A nanobody against a DUF4412 domain-containing protein

The target was a DUF4412 domain-containing protein: MKILRSVQILLLFMLASTGVWATGAHNFHTSLTRIDFKKDDKVLEISTQLFKHDLLPLLEKKLGKRVELDQTPGIDAVIFEYLNANFVLTDKSGEVKKLVWVGMEADVESVRVFFKTDSANGPDGYSLRNTLFFESFPEQSNLVICHFNGKKADLAFKVGDKTKTITANKRESTK

The starting nanobody, numbered sequentially like the target, was: QVQLQESGGGLVQPGGSLRLSCAASGTIEDSLMLGWYRQAPGKERELVASILRTLKTNYAESVEGRFTISRDNVKNTLYLQMNSLKPEDTAMYYCRDFYTNSWGQGTQVTVSS

Predicted structure:
């Protein structure tokens, strides 16, 4: 009984690894976001790094075709539509902030998406929902660091998390 | 701008161990994701291990169980403990801060039989 179970487990792992583990070093599932408050401009500048091994399969499923980031017409609008659905920032008054596309950069492994939103006094007390790739990966981690008025806030979102409030880290107060 | 500097490489026999260090010129506490890459002669640079700010780790299959990544936010240092080294681990090893896209200059690891 145990020997047969062990052989089945080994065979399943070997079969799975021929397809999935060929990208084992590339199978981490994380998004990385930095939010910077630019007080003089009254704007939040936001950049989100998305890894191609997570993003390209999602885009290809949505569009029903192979995606080439530098050649597929309108791909930035598709990416931004996905971002708008899964990265939702709400101010203290309960108003959803309008995100404005700035641009994107791609390298071998990742895409950095740049966008912004107006903020008169900064993001302290805002609510954030970050559900990027939750529909794809149960182990997804979405990390955010926010800098404003000499303070920092960090947030981490895992599948099952909802909104979280942007509040300055208590570690910053140790002066 | 944060600068990264690796150390701890060297020549070691198969089965041996090395501990790589990556010292940052500033705080790494805000670094959301850090990692170690390696590049063997004639090969592309590959991710070996990564660690999130939450301390969640990920490893290349070829090193899992033998290598351990860790970070010390007090000393602003990233580590790679490499055990049971094989000739195939011979490479230049680089540390990276993924978000700032900052790289160290590398430290050579040579495993010769």
């Amino acid at each position: 009984m145990k020997i047969l179970r062990s052989v089945q487990i080994l065979l399943l792992f070997m079969l799975a690894s021929t397809g999935v583990w060929a990208t084992g070093a590339h199978n981490f599932h994380t998004s990385l976001t930095r939010i910077d408050f630019k007080k003089d401009d009254k704007v939040l500048e936001i950049s989100t790094q998305l890894f191609k091994h997570d993003l390209l399969p999602l885009l290809e499923k949505k569009l029903g075709k192979r995606v080439e980031l530098d050649q597929t017409p309108g791909i930035d609008a598709v990416i931004f539509e996905y971002l708008n659905a899964n990265f939702v920032l709400t101010d203290k008054s309960g108003e959803v902030k309008k995100l404005v596309w700035v641009g994107m950069e791609a390298d071998v492994e990742s895409v950095r998406v740049f966008f912004k939103t107006d903020s008169a006094n900064g993001p302290d007390g805002y609510s954030l929902r970050n559900t990027l790739f939750f529909e794809s990966f149960p182990e997804q981690s979405n990390l955010v660091i926010c800098h404003f008025n000499g303070k920092k806030a960090d947030l981490a979102f895992k599948v099952g998390d909802k909104t979280k409030t942007i509040t300055a880290n208590k570690r910053e107060s140790t002066k | 701008q944060v600068q990264l500097q690796e150390s701890g490489g060297g020549l070691v026999q198969p089965g041996g161990s090395l501990r790589l260090s990556c010292a940052a010129s500033g705080t790494i506490e805000d670094s959301l994701m850090l990692g170690w890459y390696r590049q063997a002669p004639g090969k592309e640079r590959e991710l070996v291990a990564s660690i999130l700010r939450t301390l969640k780790t990920n490893y290349a299959e070829s090193v899992e169980g033998r290598f351990t990544i860790s970070r010390d936010n007090v000393k602003n240092t990233l580590y790679l403990q490499m055990n049971s080294l094989k000739p195939e681990d011979t490479a230049m090893y680089y540390c990276r801060d993924f978000y700032t896209n900052s790289w160290g200059q590398g430290t050579q690891v040579t495993v010769s039989s």

All structures and binding effects described here were predicted by computation, and none was measured.

The first design substituted L to T at position 32 of the binder, in CDR1, and the modelled interaction became far weaker. The leucine had rested against L32, L143 and I145, a hydrophobic patch on the target's strands. With threonine, the binder could not be placed reliably. A short, polar side chain was probably a poor cover for this patch.

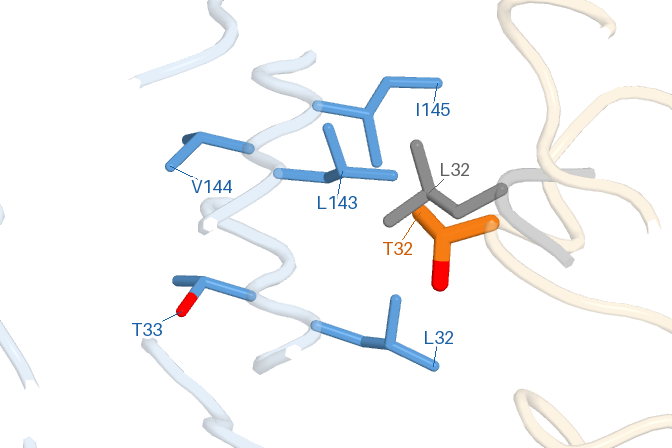
L to T at position 32, with the old side chain in gray, the new one in orange, and target L32, T33, L143, V144 and I145 in blue. The close-ups each come from a single predicted structure, whose polar contacts are dashed; the discussion ignores those that don't recur across predictions.

Substituting L to M at position 32 improved the modelled interface, and this design became the current lead. Methionine kept the leucine's partners and also reached target T33, suggesting that a longer, flexible chain fitted the patch more fully. Elsewhere, binder L52 gained contact with target T30, while binder F98 lost a backbone hydrogen bond to target R112.

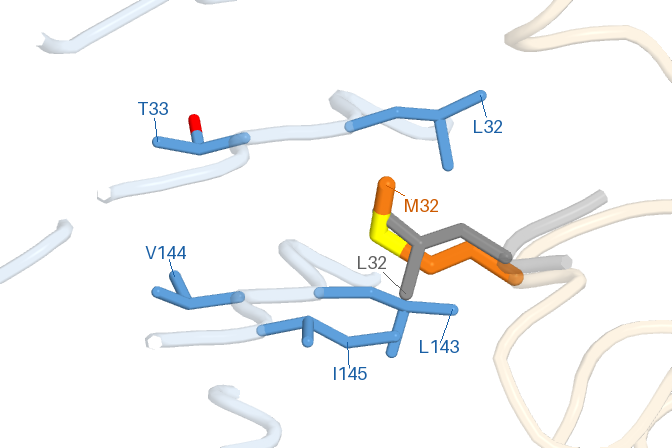
L to M at position 32, with target L32, T33, L143, V144 and I145.

The next design combined D to E at position 30, in CDR1, with Y to K at position 59, in CDR2. The modelled interface deteriorated sharply. Glutamate preserved the aspartate's salt bridge to target K152 and hydrogen bond to H147, but lay against H147 instead of I145 and K152. Position 59 only grazed the target with either residue. The longer acid may have fitted poorly, although neither substitution was tested alone.

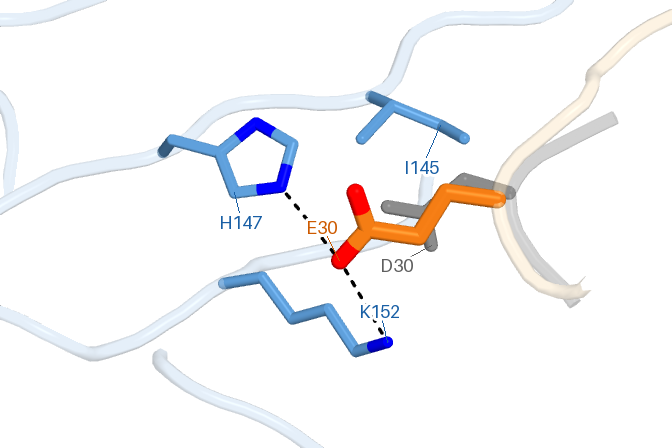
D to E at position 30, with target I145, H147 and K152.

With T to K at position 57, in CDR2, and Y to F at position 99, in CDR3, the modelled interaction grew stronger, and both entered the current lead. Neither residue at 57 made a lasting target contact. Binder F99 gave up the tyrosine's hydrogen bond to target S47, stayed against L32 and R34, added Q49 and kept its backbone bond to R112. The hydroxyl thus seemed dispensable, though the gain belonged to the pair.

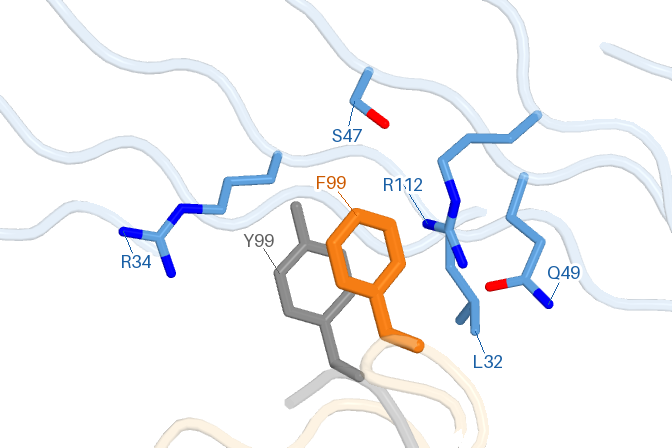
Y to F at position 99, with target L32, R34, S47, Q49 and R112.

Substituting N to Y at position 58, in CDR2, greatly weakened the modelled interaction. Asparagine had touched target F28 and hydrogen bonded to the backbone of H26. Tyrosine lay against target N27 and F28 without that bond. Binder L52 also lost target T30, and binder K56 lost its bond to the backbone of target E139, so the bulky ring may have unsettled the rest of CDR2.

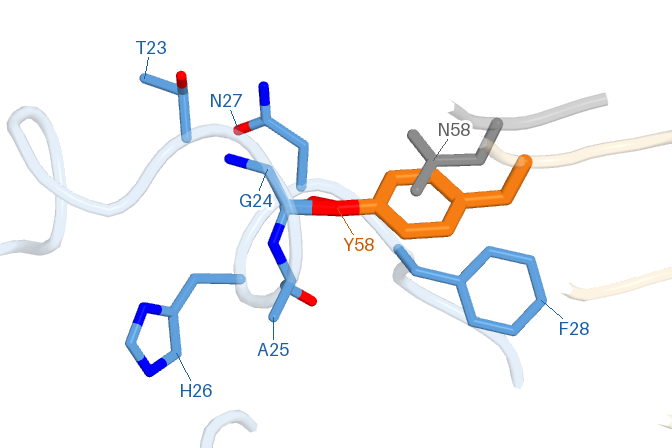
N to Y at position 58, with target residues T23 through F28.

A design pairing D to Y at position 30 with F to Q at position 98, in CDR3, gave a much weaker modelled interaction. In the current lead, binder D30 formed a salt bridge with target K152, and binder F98 sat against target F28 and F51. The variant had no dependable bound arrangement. Removing both a charge pair and an aromatic contact was a plausible cause, but their shares could not be separated.

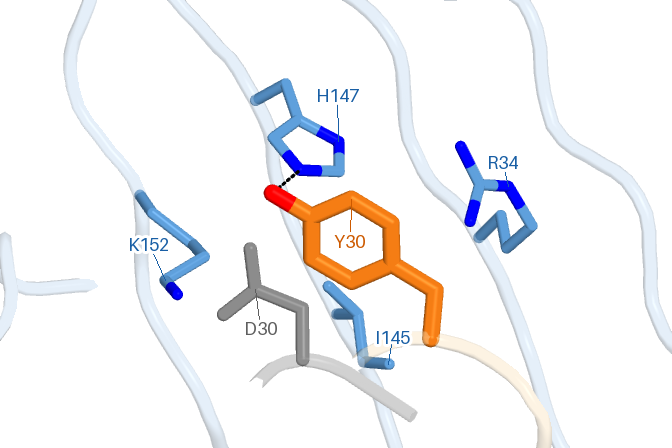
D to Y at position 30, with target R34, I145, H147 and K152.

When M to I at position 32 was joined by F to N at position 99, the modelled interface deteriorated severely. Binder M32 and F99 had both touched target L32, with the methionine extending to L143, V144 and I145 and the ring to R34 and Q49. The new binder's placement was too uncertain to assign contacts. A branched chain and a small amide probably covered this surface less well, though either could have dominated the loss.

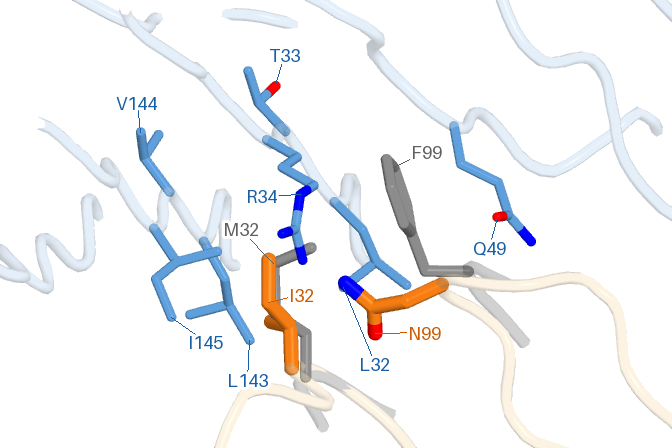
M to I at position 32 and F to N at position 99, with target L32, R34, Q49, L143 and I145 among the residues drawn.

Substituting M to L at position 32 restored the starting residue and left the modelled interaction far weaker. Leucine still met target L32, L143 and I145, but missed T33 and V144, which methionine reached in the current lead. This agreed with the earlier exchange in the opposite direction and implied that shape and reach mattered beyond hydrophobicity alone.

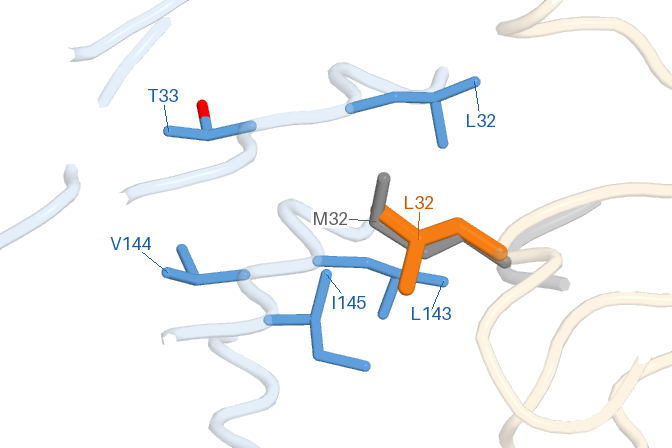
M to L at position 32, with target L32, T33, L143, V144 and I145.

In CDR2, K to Y at position 56 together with N to T at position 58 caused a large deterioration of the modelled interface. Lysine had hydrogen bonded to target S141 and the backbone of E139, and asparagine to the backbone of target H26. No convincing complex emerged for the variant. The replacements may have lacked the geometry for those bonds, but their individual effects remained unknown.

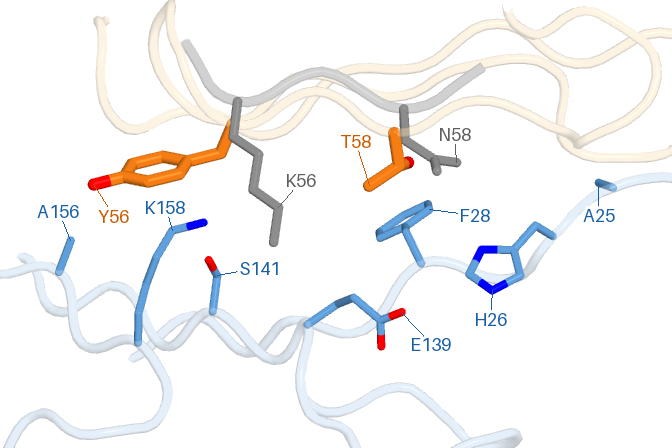
K to Y at position 56 and N to T at position 58, with target residues including H26, F28, E139 and S141.

Substituting R to L at position 53, also in CDR2, made the modelled interaction far stronger, and the design became the current lead. Arginine had formed a salt bridge with target D154, whereas leucine only brushed L143, I145 and D154. These local contacts did not explain the gain. Elsewhere, however, binder E29 acquired a backbone hydrogen bond to target K152, and binder D30 a salt bridge to target R34. Removing the long, charged arginine may have let CDR1 settle more favorably.

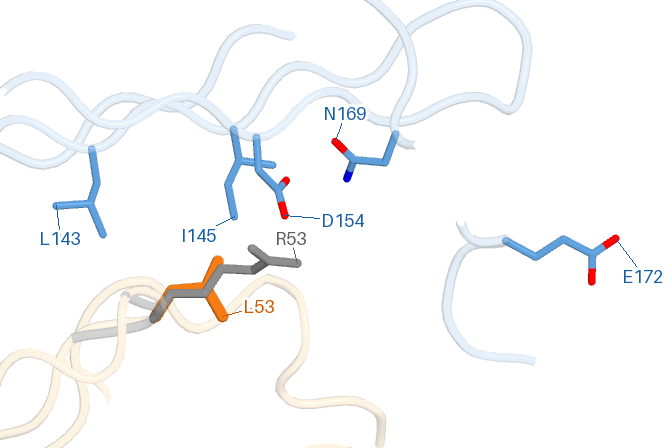
R to L at position 53, with target L143, I145, D154, N169 and E172.

After T to S at position 27, in CDR1, the modelled interaction was essentially unchanged, and the substitution was not kept. Neither residue engaged the target persistently, so the missing methyl group presumably mattered little. A hydrogen bond from binder N58 to the backbone of target H26 reappeared without evident benefit.

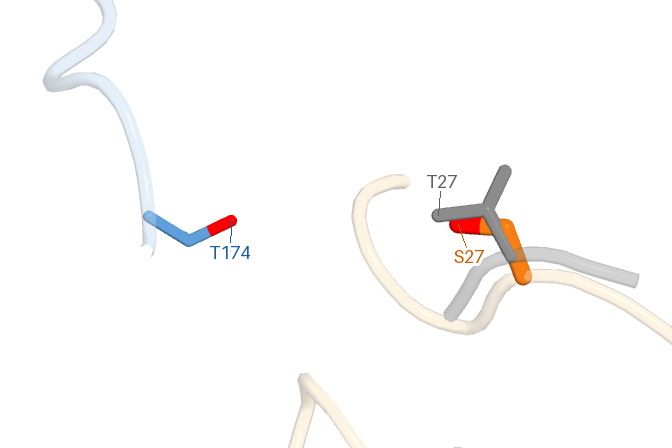
T to S at position 27, with target T174.

The design carrying E to Y at position 29, in CDR1, had a weaker modelled interaction. The backbone hydrogen bond to target K152 survived, and the new ring leaned on that lysine. Lost were the glutamate's close contact with target T174 and its hydrogen bonds to that residue's side chain and backbone. The ring apparently did not compensate for these polar links.

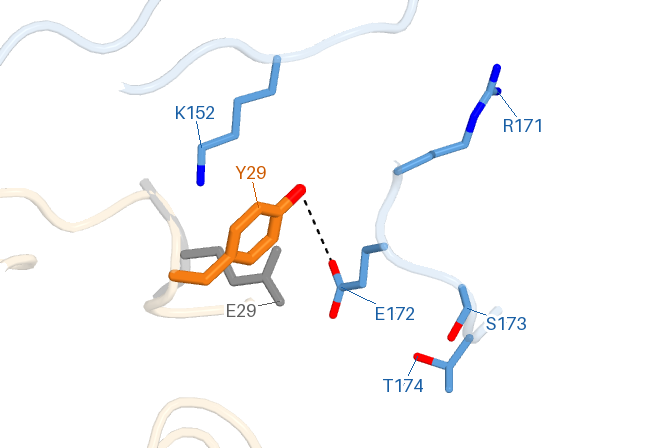
E to Y at position 29, with target K152 and R171 through T174.

With T to I at position 54, in CDR2, the modelled interface deteriorated markedly. Threonine had touched target L143, but isoleucine found no stable partner and the binder shifted. Binder Y37, in the framework, lost its hydrogen bond to target E109, while binder N58 and F99 parted from target F28 and S47, respectively. New contacts of binder L53 with target D154 and binder F98 with target F28 did not offset this. The site may have had little room for a larger, wholly nonpolar side chain.

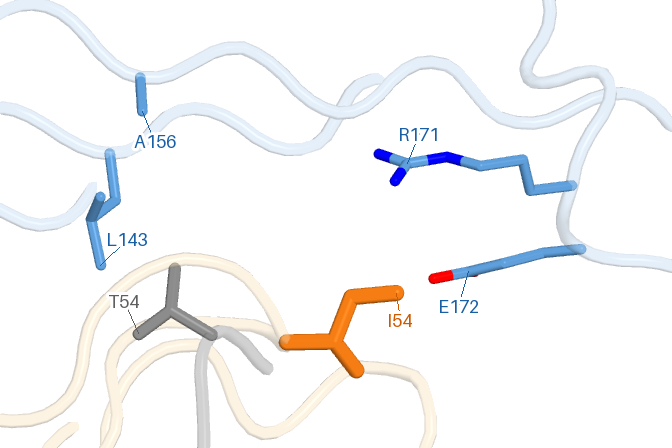
T to I at position 54, with target L143, A156, R171 and E172.

Combining R to V at position 96 with F to Y at position 98, both in CDR3, left the modelled interface about as good as before, and the current lead stayed. Valine lost the arginine's salt bridge to target E109. Tyrosine remained against target F51, with its backbone bonding to target R112 in place of Q49. Either the salt bridge contributed little or the substitutions offset each other.

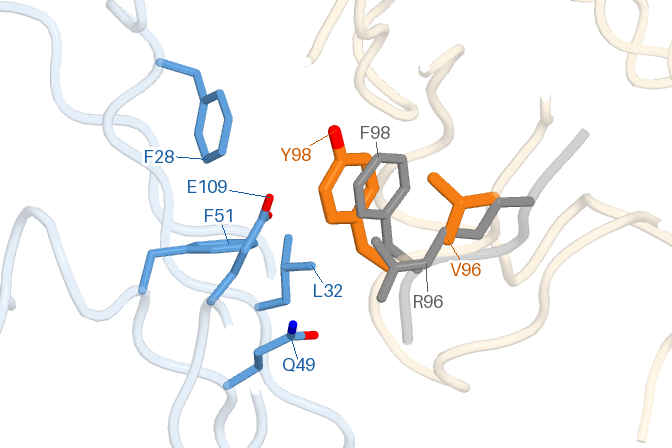
R to V at position 96 and F to Y at position 98, with target F28, L32, Q49, F51 and E109.

Substituting D to G at position 30 along with F to P at position 98 weakened the modelled interaction drastically. Aspartate had formed salt bridges with target R34 and K152 and a hydrogen bond with H147. Phenylalanine had met target F51 and bonded through its backbone to Q49. The variant could not be positioned with confidence. Glycine offers no side chain, and proline lacks both an aromatic ring and a backbone amide hydrogen, so either could have been responsible.

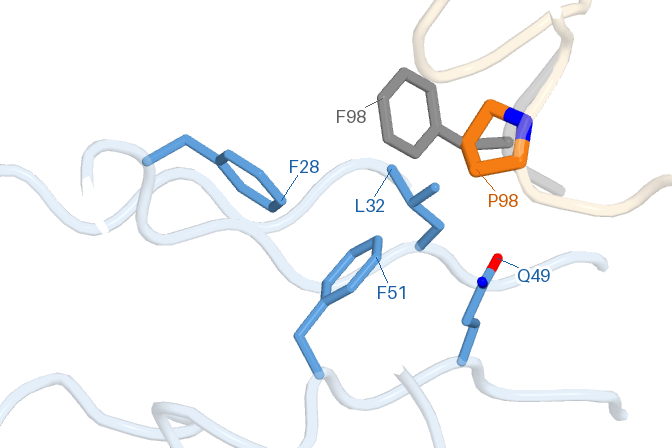
F to P at position 98, overlaid on the earlier design's pose, with target F28, L32, Q49 and F51.

Following L to D at position 52, in CDR2, the modelled interface deteriorated. Leucine had spanned target T30 and L143, whereas aspartate retained only L143. Binder D30 also lost its salt bridge to target R34 and its contact with I145, and binder M33 lost target F51. A charge beside the hydrophobic patch was probably unfavorable, with effects that spread into CDR1.

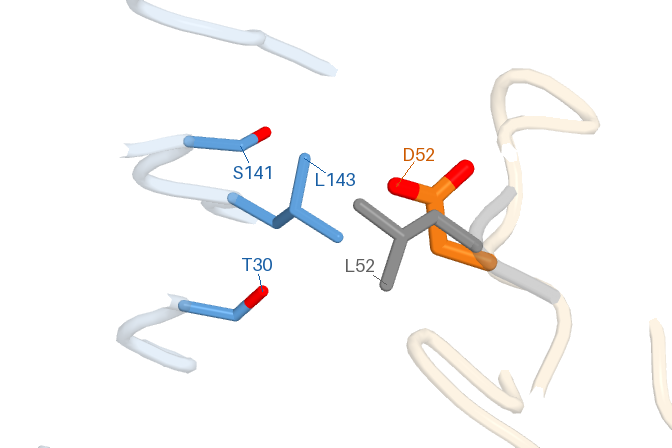
L to D at position 52, with target T30, S141 and L143.

Substituting F to L at position 99 made the modelled interaction weaker. The backbone hydrogen bond to target R112 persisted, but the side-chain contacts with target L32, R34, S47 and Q49 disappeared. Although hydrophobic, leucine seemed to lack the breadth of a ring for covering these strands.

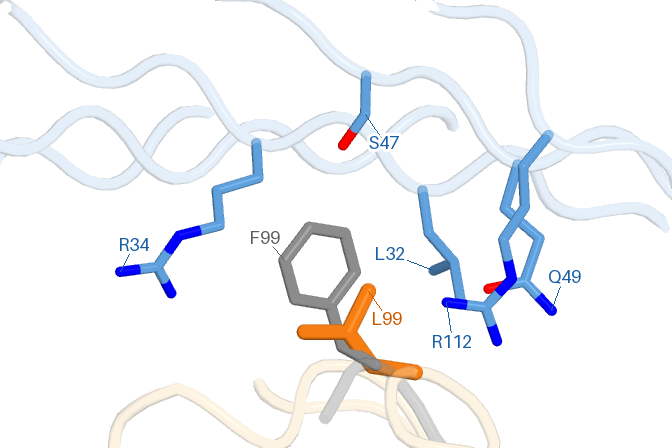
F to L at position 99, with target L32, R34, S47, Q49 and R112.

The best design overall carried L to M at position 32, R to L at position 53, T to K at position 57 and Y to F at position 99. Its modelled interaction was far stronger than that of the starting nanobody, and its interface was predicted with confidence.

Its sequence was: QVQLQESGGGLVQPGGSLRLSCAASGTIEDSMMLGWYRQAPGKERELVASILLTLKKNYAESVEGRFTISRDNVKNTLYLQMNSLKPEDTAMYYCRDFFTNSWGQGTQVTVSS

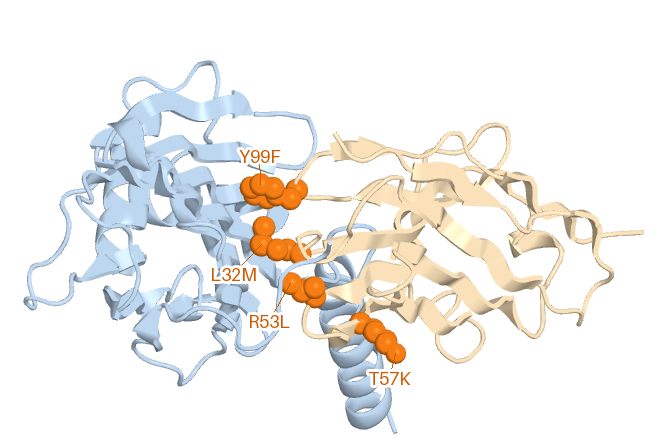
The whole final complex, with the target in pale blue, the binder in pale orange and side chains that differ from the start as orange spheres.

Taken together, the predictions favored a binder that covered target L32, L143 and I145, along with F28 and F51, using well-fitted nonpolar side chains. On the binder, this meant methionine over leucine or threonine at 32, leucine over aspartate at 52, and an aromatic ring at 99. A ring at 98 was present in every design that held up, although that position was never varied alone. Binder M33 and framework L47 added nonpolar contacts but went untested. At 53, leucine was strongly preferred to arginine, despite the loss of a salt bridge.

Around this core, the predictions favored keeping the binder's polar residues: E29 facing target T174, the small T54 beside target L143, and N58 against the target loop bearing F28. Binder D30, facing target R34, H147 and K152, and binder K56, facing target E139 and S141, also appeared worth keeping, though only paired substitutions supported this. Position 27 tolerated serine, and R96 could be replaced, at least alongside tyrosine at 98. The changes to avoid, on these predictions, were added bulk at 54 or 58, tyrosine at 29, a polar or charged residue at 32 or 52, and loss of the ring at 99.